Scientist: The target is the DNA-binding protein NEQ150 from Nanoarchaeum equitans: MDLEEIRKKKLEELKKEEAKRKLLEQLESNVMQYLTSEAKQRLYNIKMAHPEKYELALQILYRVIQQTPTIIDDTTLKKLLAKLFQKREPKIRFIRK

The starting minibinder is: MGYEEVLRMIESEPYLSEEKKEILIGALEIMEELYKSGSPNRRRLAEAFENLIIQIEREARAQ

Predicted complex (target, then binder):
């Protein structure tokens, strides 16, 4: 693989990373408009600690909000997140890499 | 159409990936919780169940 092919692959990777980042920013923007300040903070805490769970939560919340745009307070969000991750995470071993 | 029927549709759909099923089931569970809690948008939640069914069918066809 020559230098030009390496540059081309690197550029393609950067474009894919940028597209993913922009998609997440769009999801965030749409979801955050329907959250109270405390609920927003809860999602940001999850983003910092568990980015993969944050992405999943955004995708799920986005679909809910698109179908039923309603304001979600922190108490409600907390219940929803517990339900989401209780079913998906409590049964999974804490396996790392 | 109610929660259990939609859940069965998602679980039995042969053309949905497990990742897509996970997202759709999560959305269904959240909408059901909002519906049970007496959300001020109950009418829109019923419409959301119907729209979710349409989306399940659309995503299954895309597979």
């Amino acid at each position: 693989m020559d230098l030009e092919e390496i540059r081309k692959k690197k550029l393609e990777e950067l474009k894919k990373e940028e597209a993913k980042r922009k998609l997440l920013e769009q999801l965030e923007s749409n979801v955050m408009q329907y959250l109270t300040s405390e609920a927003k903070q809860r999602l940001y805490n999850i983003k910092m600690a568990h980015p993969e769970k944050y992405e999943l939560a955004l995708q799920i919340l986005y679909r809910v909000i698109q179908q039923t745009p309603t304001i979600i307070d922190d108490t409600t969000l907390k219940k929803l997140l517990a339900k989401l991750f209780q079913k998906r995470e409590p049964k999974i071993r804490f396996i790392r890499k | 159409m109610g929660y259990e029927e939609v859940l069965r549709m998602i679980e039995s759909e042969p053309y949905l990936s497990e990742e897509k099923k996970e997202i759709l089931i999560g959305a269904l569970e959240i909408m059901e919780e909002l519906y049970k809690s007496g959300s001020p948008n109950r009418r829109r939640l019923a419409e959301a169940f119907e729209n979710l069914i349409i989306q399940i069918e659309r995503e299954a066809r895309a597979q």

All structures and binding effects here are computed, not measured.

Is the binder mutation I30V an upgrade over the starting design?

Colleague: No, it's predicted to be a sideways move, so the start remains the current lead. In binder helix 2, the smaller valine keeps isoleucine's hydrophobic contacts with target V64 and L80 and also touches L84.

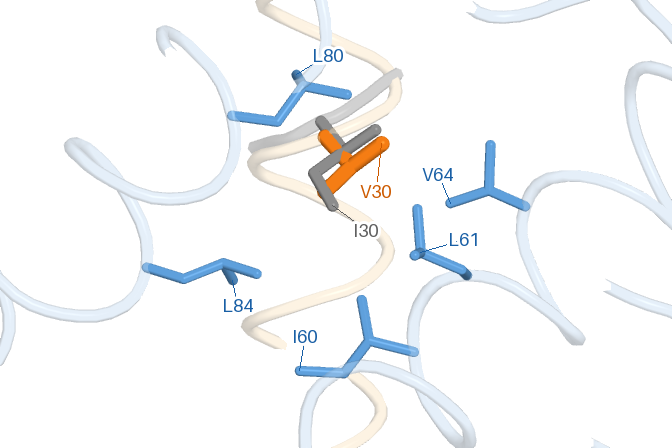
I30V near target V64, L80 and L84, with the old side chain gray, the new one orange and target residues blue. Dashes in these pictures mark polar contacts in a single prediction; the text goes by what most predictions agree on, which may be fewer bonds.

Scientist: Does I30V/N51R/I56V push affinity up or down?

Colleague: Up, in the prediction, making this the current lead. In binder helix 3, R51 lies against target Q67, which asparagine only grazed, while position 56 makes no lasting contact either way. Since I30V alone is neutral, arginine's longer reach is a plausible cause, though no variant isolates it.

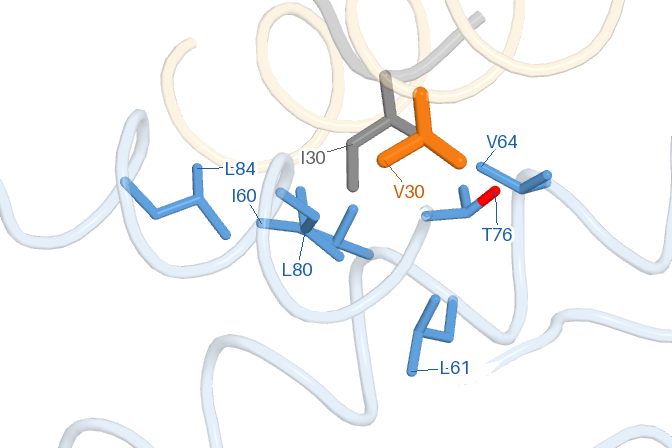
I30V near target V64, T76 and L80.

Scientist: So if I introduce E29D/R51T/E59Y, does binding go down?

Colleague: Yes, predicted binding drops sharply, and no reliable bound arrangement emerges. In the current lead, binder E29 brushes target K83, R51 rests on target Q67, and E59 forms a salt bridge with target R63. Shortening the first two and removing the third's charge could each contribute.

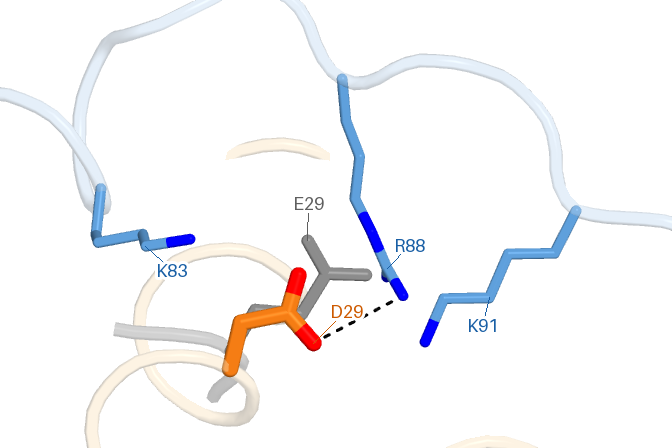
E29D near target K83, R88 and K91, with the old binder overlaid on the new pose.

Scientist: Any binding benefit from G26S?

Colleague: No predicted benefit and no harm, so glycine stays. Binder G26, in helix 2, scarcely reaches target I60 and L84. Serine fits against I60, suggesting there is room for a small side chain.

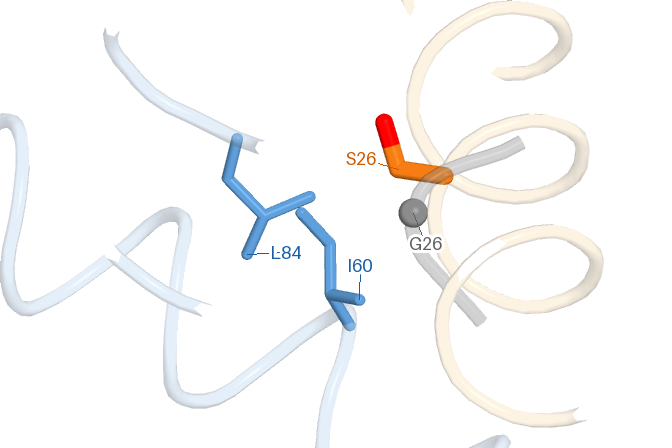
G26S beside target I60 and L84.

Scientist: Is the effect of I23W/A27I/L34T on affinity positive, negative, or null?

Colleague: Strongly negative, as modelled, with the binder's placement uncertain. All three sit in helix 2. In the current lead, I23 nestles against target Q59, I60 and R63, while binder A27 and L34 make only glancing contacts. Tryptophan and isoleucine may crowd this face, and threonine offers less hydrophobic surface, but their effects can't be separated.

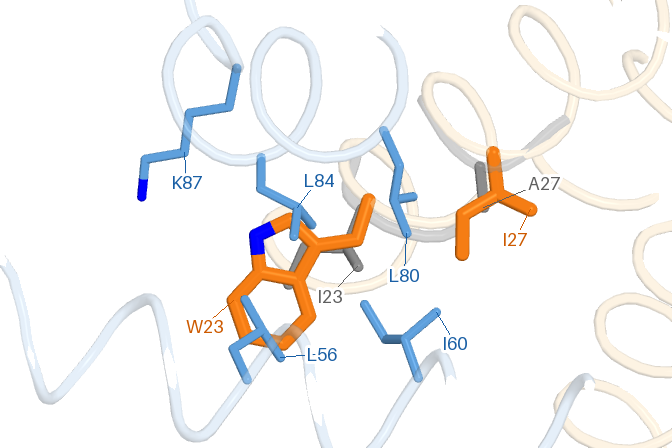
I23W/A27I near target L56, I60 and L84, with the old binder overlaid on the new pose.

Scientist: Can you tell me whether E59Q damages the interface?

Colleague: Yes, predicted binding suffers badly, leaving no trustworthy pose. Glutamine is about glutamate's size but uncharged, so the salt bridge from binder helix 3 to target R63 appears important to this arrangement.

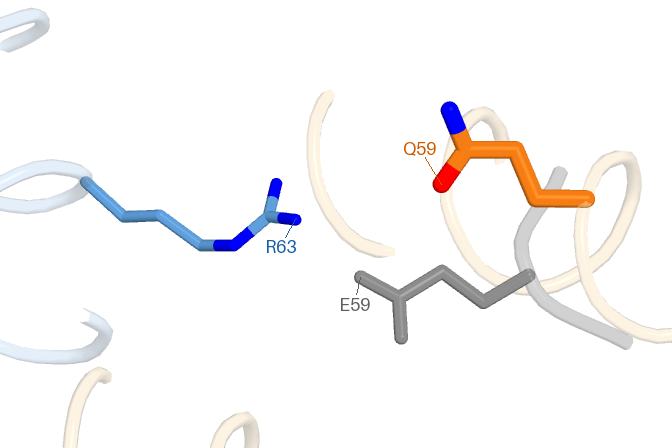
E59Q and target R63, with the old binder overlaid on the new pose.

Scientist: Is G26A an upgrade over the current lead?

Colleague: No, it's computed as a sideways move and isn't kept. Like serine, alanine adds contact with target I60 that glycine hardly makes, with no evident payoff.

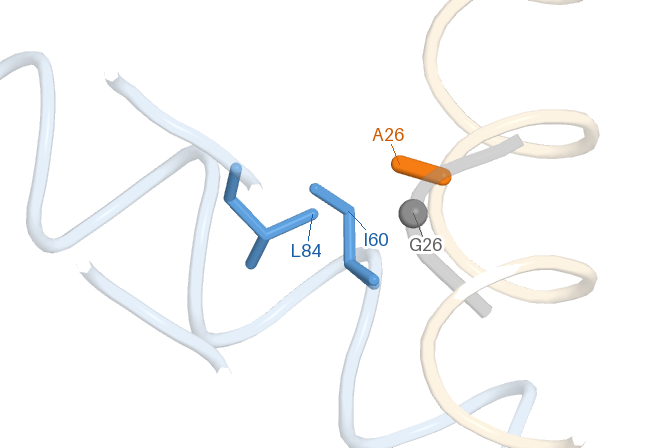
G26A beside target I60 and L84.

Scientist: Which way does A27M/Y35S/E59D push affinity?

Colleague: Neither direction, the prediction suggests, so the current lead stands. Binder M27 leans on target I60, which alanine only skimmed. S35, in helix 2, gives up tyrosine's contact with target T68, and the shorter D59 loses the bridge to target R63. The binder docks differently, which may explain why that loss is tolerated here.

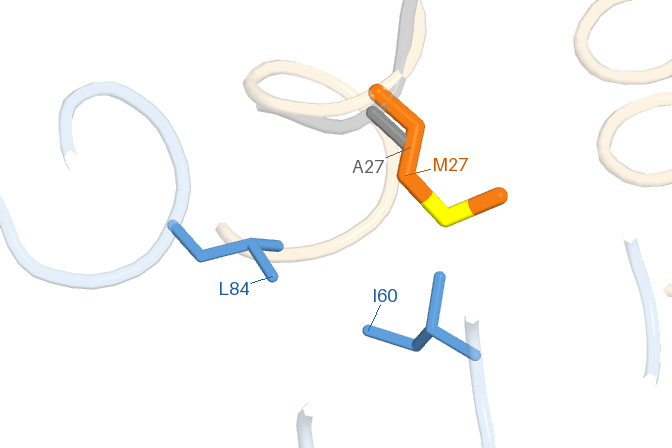
A27M near target I60 and L84, with the old binder overlaid on the new pose.

Scientist: If I introduce E22R/Y35F/E47K, does binding go down?

Colleague: No, it's predicted to go up, and this becomes the current lead. The contacts don't explain it: binder position 22 loses a faint touch on target L56, position 35 leaves target T68, and position 47, in helix 3, has no stable partner before or after.

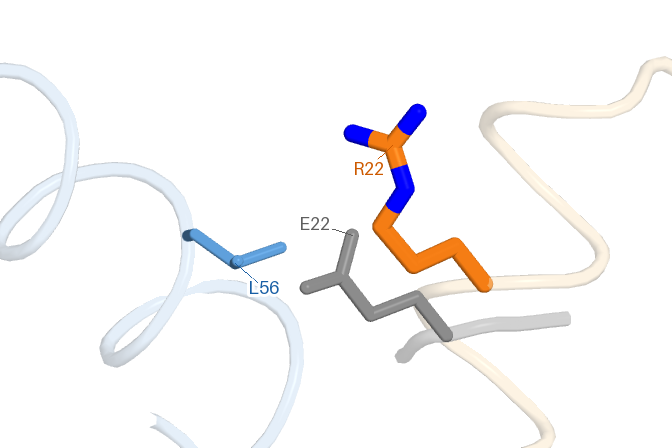
E22R near target L56.

Scientist: Any benefit from E19R?

Colleague: None. On this lead it's a large predicted liability, and the binder can't be placed with confidence. Binder E19, in helix 2, only grazes target Q59, so its contacts don't account for such a loss.

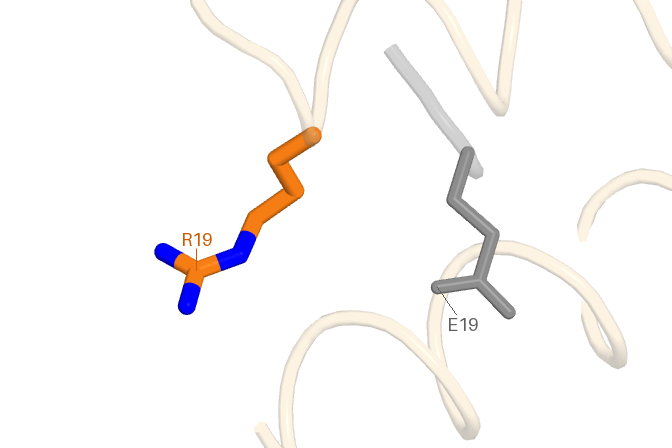
E19R, with the old binder overlaid on the new pose.

Scientist: Is the effect of G26L positive, negative, or null?

Colleague: Negative for predicted affinity. Leucine presses on target I60 and L84, which glycine hardly reached, but binder I23 loses target I60 and binder E29 loses its salt bridge to target K83. Since serine and alanine are tolerated, leucine's bulk probably displaces its neighbors.

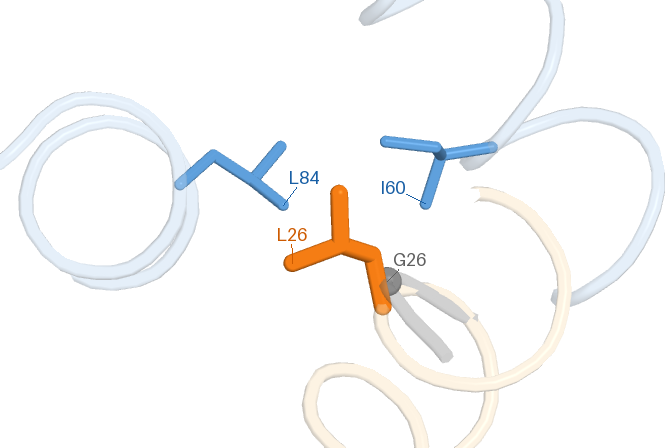
G26L beside target I60 and L84.

Scientist: Would you be able to tell me whether L24S damages the interface?

Colleague: It's expected to benefit binding, giving a new current lead. In binder helix 2, leucine merely brushed target R63, whereas serine hydrogen-bonds to it. A small polar group seems better suited to that charged neighbor. The pose also shifts, bringing binder A27 onto target R63, L34 onto target T76, and E33 into a salt bridge with target K79.

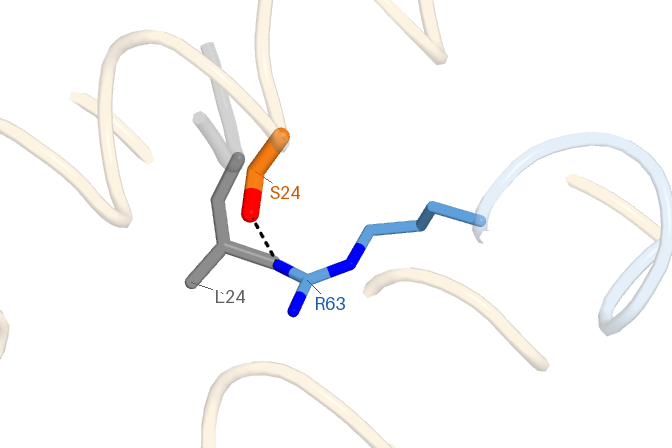
L24S beside target R63.

Scientist: Is Q55H an upgrade for binding?

Colleague: No, the prediction says it's probably a downgrade, so glutamine stays. From binder helix 3, Q55 hydrogen-bonds to target Q66 and Q67. Histidine bonds to target R63 instead, and binder M31, A48 and L52 each lose an interaction with target Q67. Loosening that patch may outweigh the new bond.

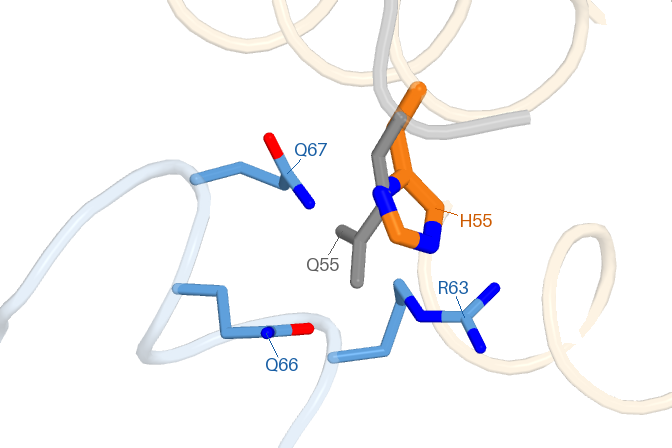
Q55H near target R63, Q66 and Q67.

Scientist: In your view, does E33Y/R44H/L52Y move affinity up or down?

Colleague: Far down, as computed, and the pose shifts. Binder Y33 touches target T76 and K79 but cannot keep glutamate's salt bridge. In helix 3, H44 loses arginine's light contact with target T68 and P69, and Y52 trades leucine's packing against target R63 and Q67 for a hydrogen bond to R63. Lost charge pairing and lost packing could both be responsible.

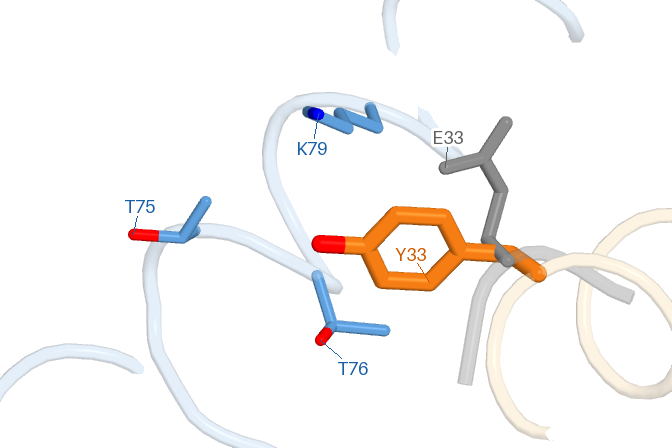
E33Y near target T75, T76 and K79.

Scientist: So with S24L/A27L/K36N, does binding go down?

Colleague: Yes, it drops in the prediction. Binder L24 cannot make serine's hydrogen bond to target R63, and position 27 moves from target R63 to I60. Position 36, also in helix 2, has no steady partner either way. As the pose shifts, binder I23 loses target Q59, I60 and R63, perhaps because the two leucines push it away.

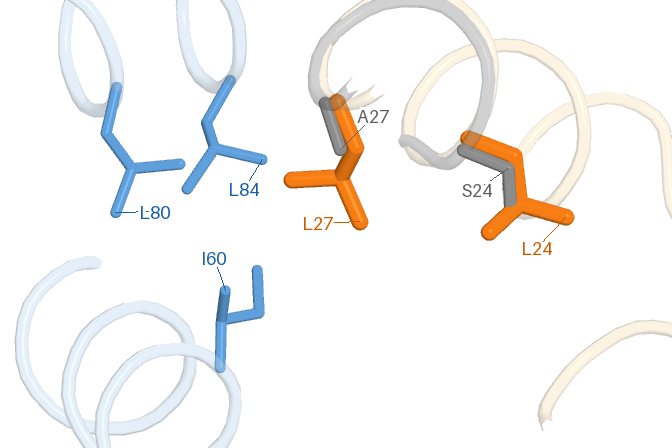
S24L/A27L near target I60, L80 and L84, with the old binder overlaid on the new pose.

Scientist: Any binding benefit from P40I?

Colleague: Yes, a predicted benefit, and the variant becomes the current lead. Proline, in the loop between binder helices 2 and 3, made no lasting contact, while isoleucine rests against T70 in a target loop. Binder R44 also gains hydrogen bonds to target T68 and the P69 backbone. These apparently outweigh the hydrogen bonds lost between binder L52 and target Q67, and binder Q55 and target Q66.

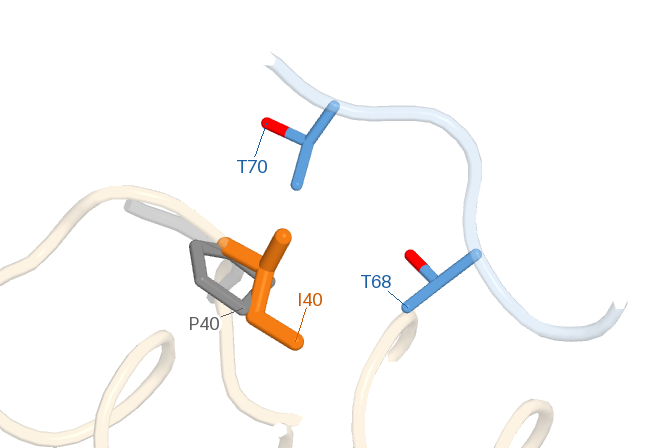
P40I near target T68 and T70.

Scientist: On this lead, is the effect of E19R positive, negative, or null?

Colleague: Slightly positive for modelled affinity, so it is kept. Where glutamate only grazed target Q59, arginine hydrogen-bonds to it and lies along target L56. The same mutation fares very badly before L24S and P40I are present, so those changes may position helix 2 to accommodate it.

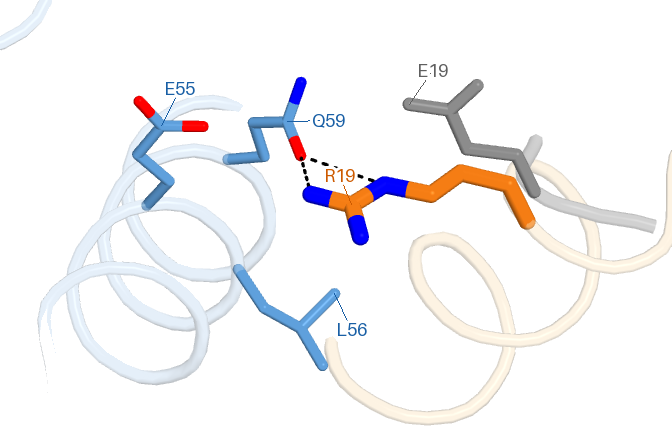
E19R near target E55, L56 and Q59.

Scientist: Which variant comes out best overall?

Colleague: That one, which carries E19R/E22R/L24S/I30V/Y35F/P40I/E47K/N51R/I56V. It has a confidently modelled interface and is predicted to bind far better than the start. Its sequence is: MGYEEVLRMIESEPYLSERKKRISIGALEVMEELFKSGSINRRRLAKAFERLIIQVEREARAQ

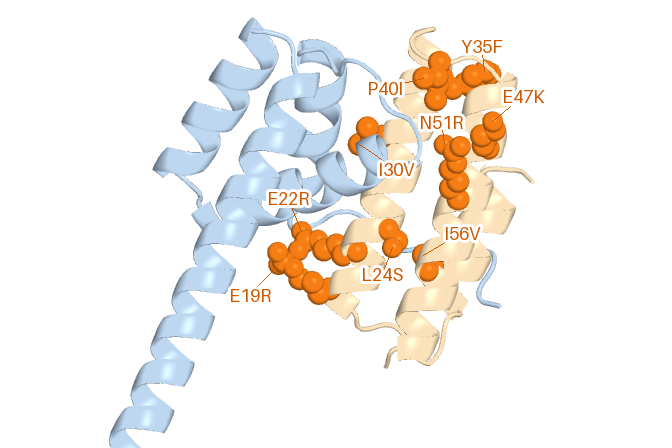
The whole complex, with the target pale blue, the binder pale orange and side chains that differ from the start as orange spheres.

Scientist: What does this target want from a binder?

Colleague: The predictions favor surrounding target R63 with an acidic E59, a small hydrogen-bonding S24, and nonpolar I23, A27 and L52. Along binder helix 2, they favor aliphatic side chains at 23 and 30 for target I60, V64 and L80, and glutamates at 29 and 33 for target K83 and K79. Binder M31, R51 and Q55 engage target Q67, while hydrophobic I40 and hydrogen-bonding R44 hold the adjoining target loop.

They disfavor bulk at binder position 26, leucine at 24, neutralizing E59 and probably histidine at 55. Aromatics at 23, 33 and 52 look risky, though they appear only alongside other mutations. Arginine at 19 is favored only slightly, and that depends on the rest of the binder.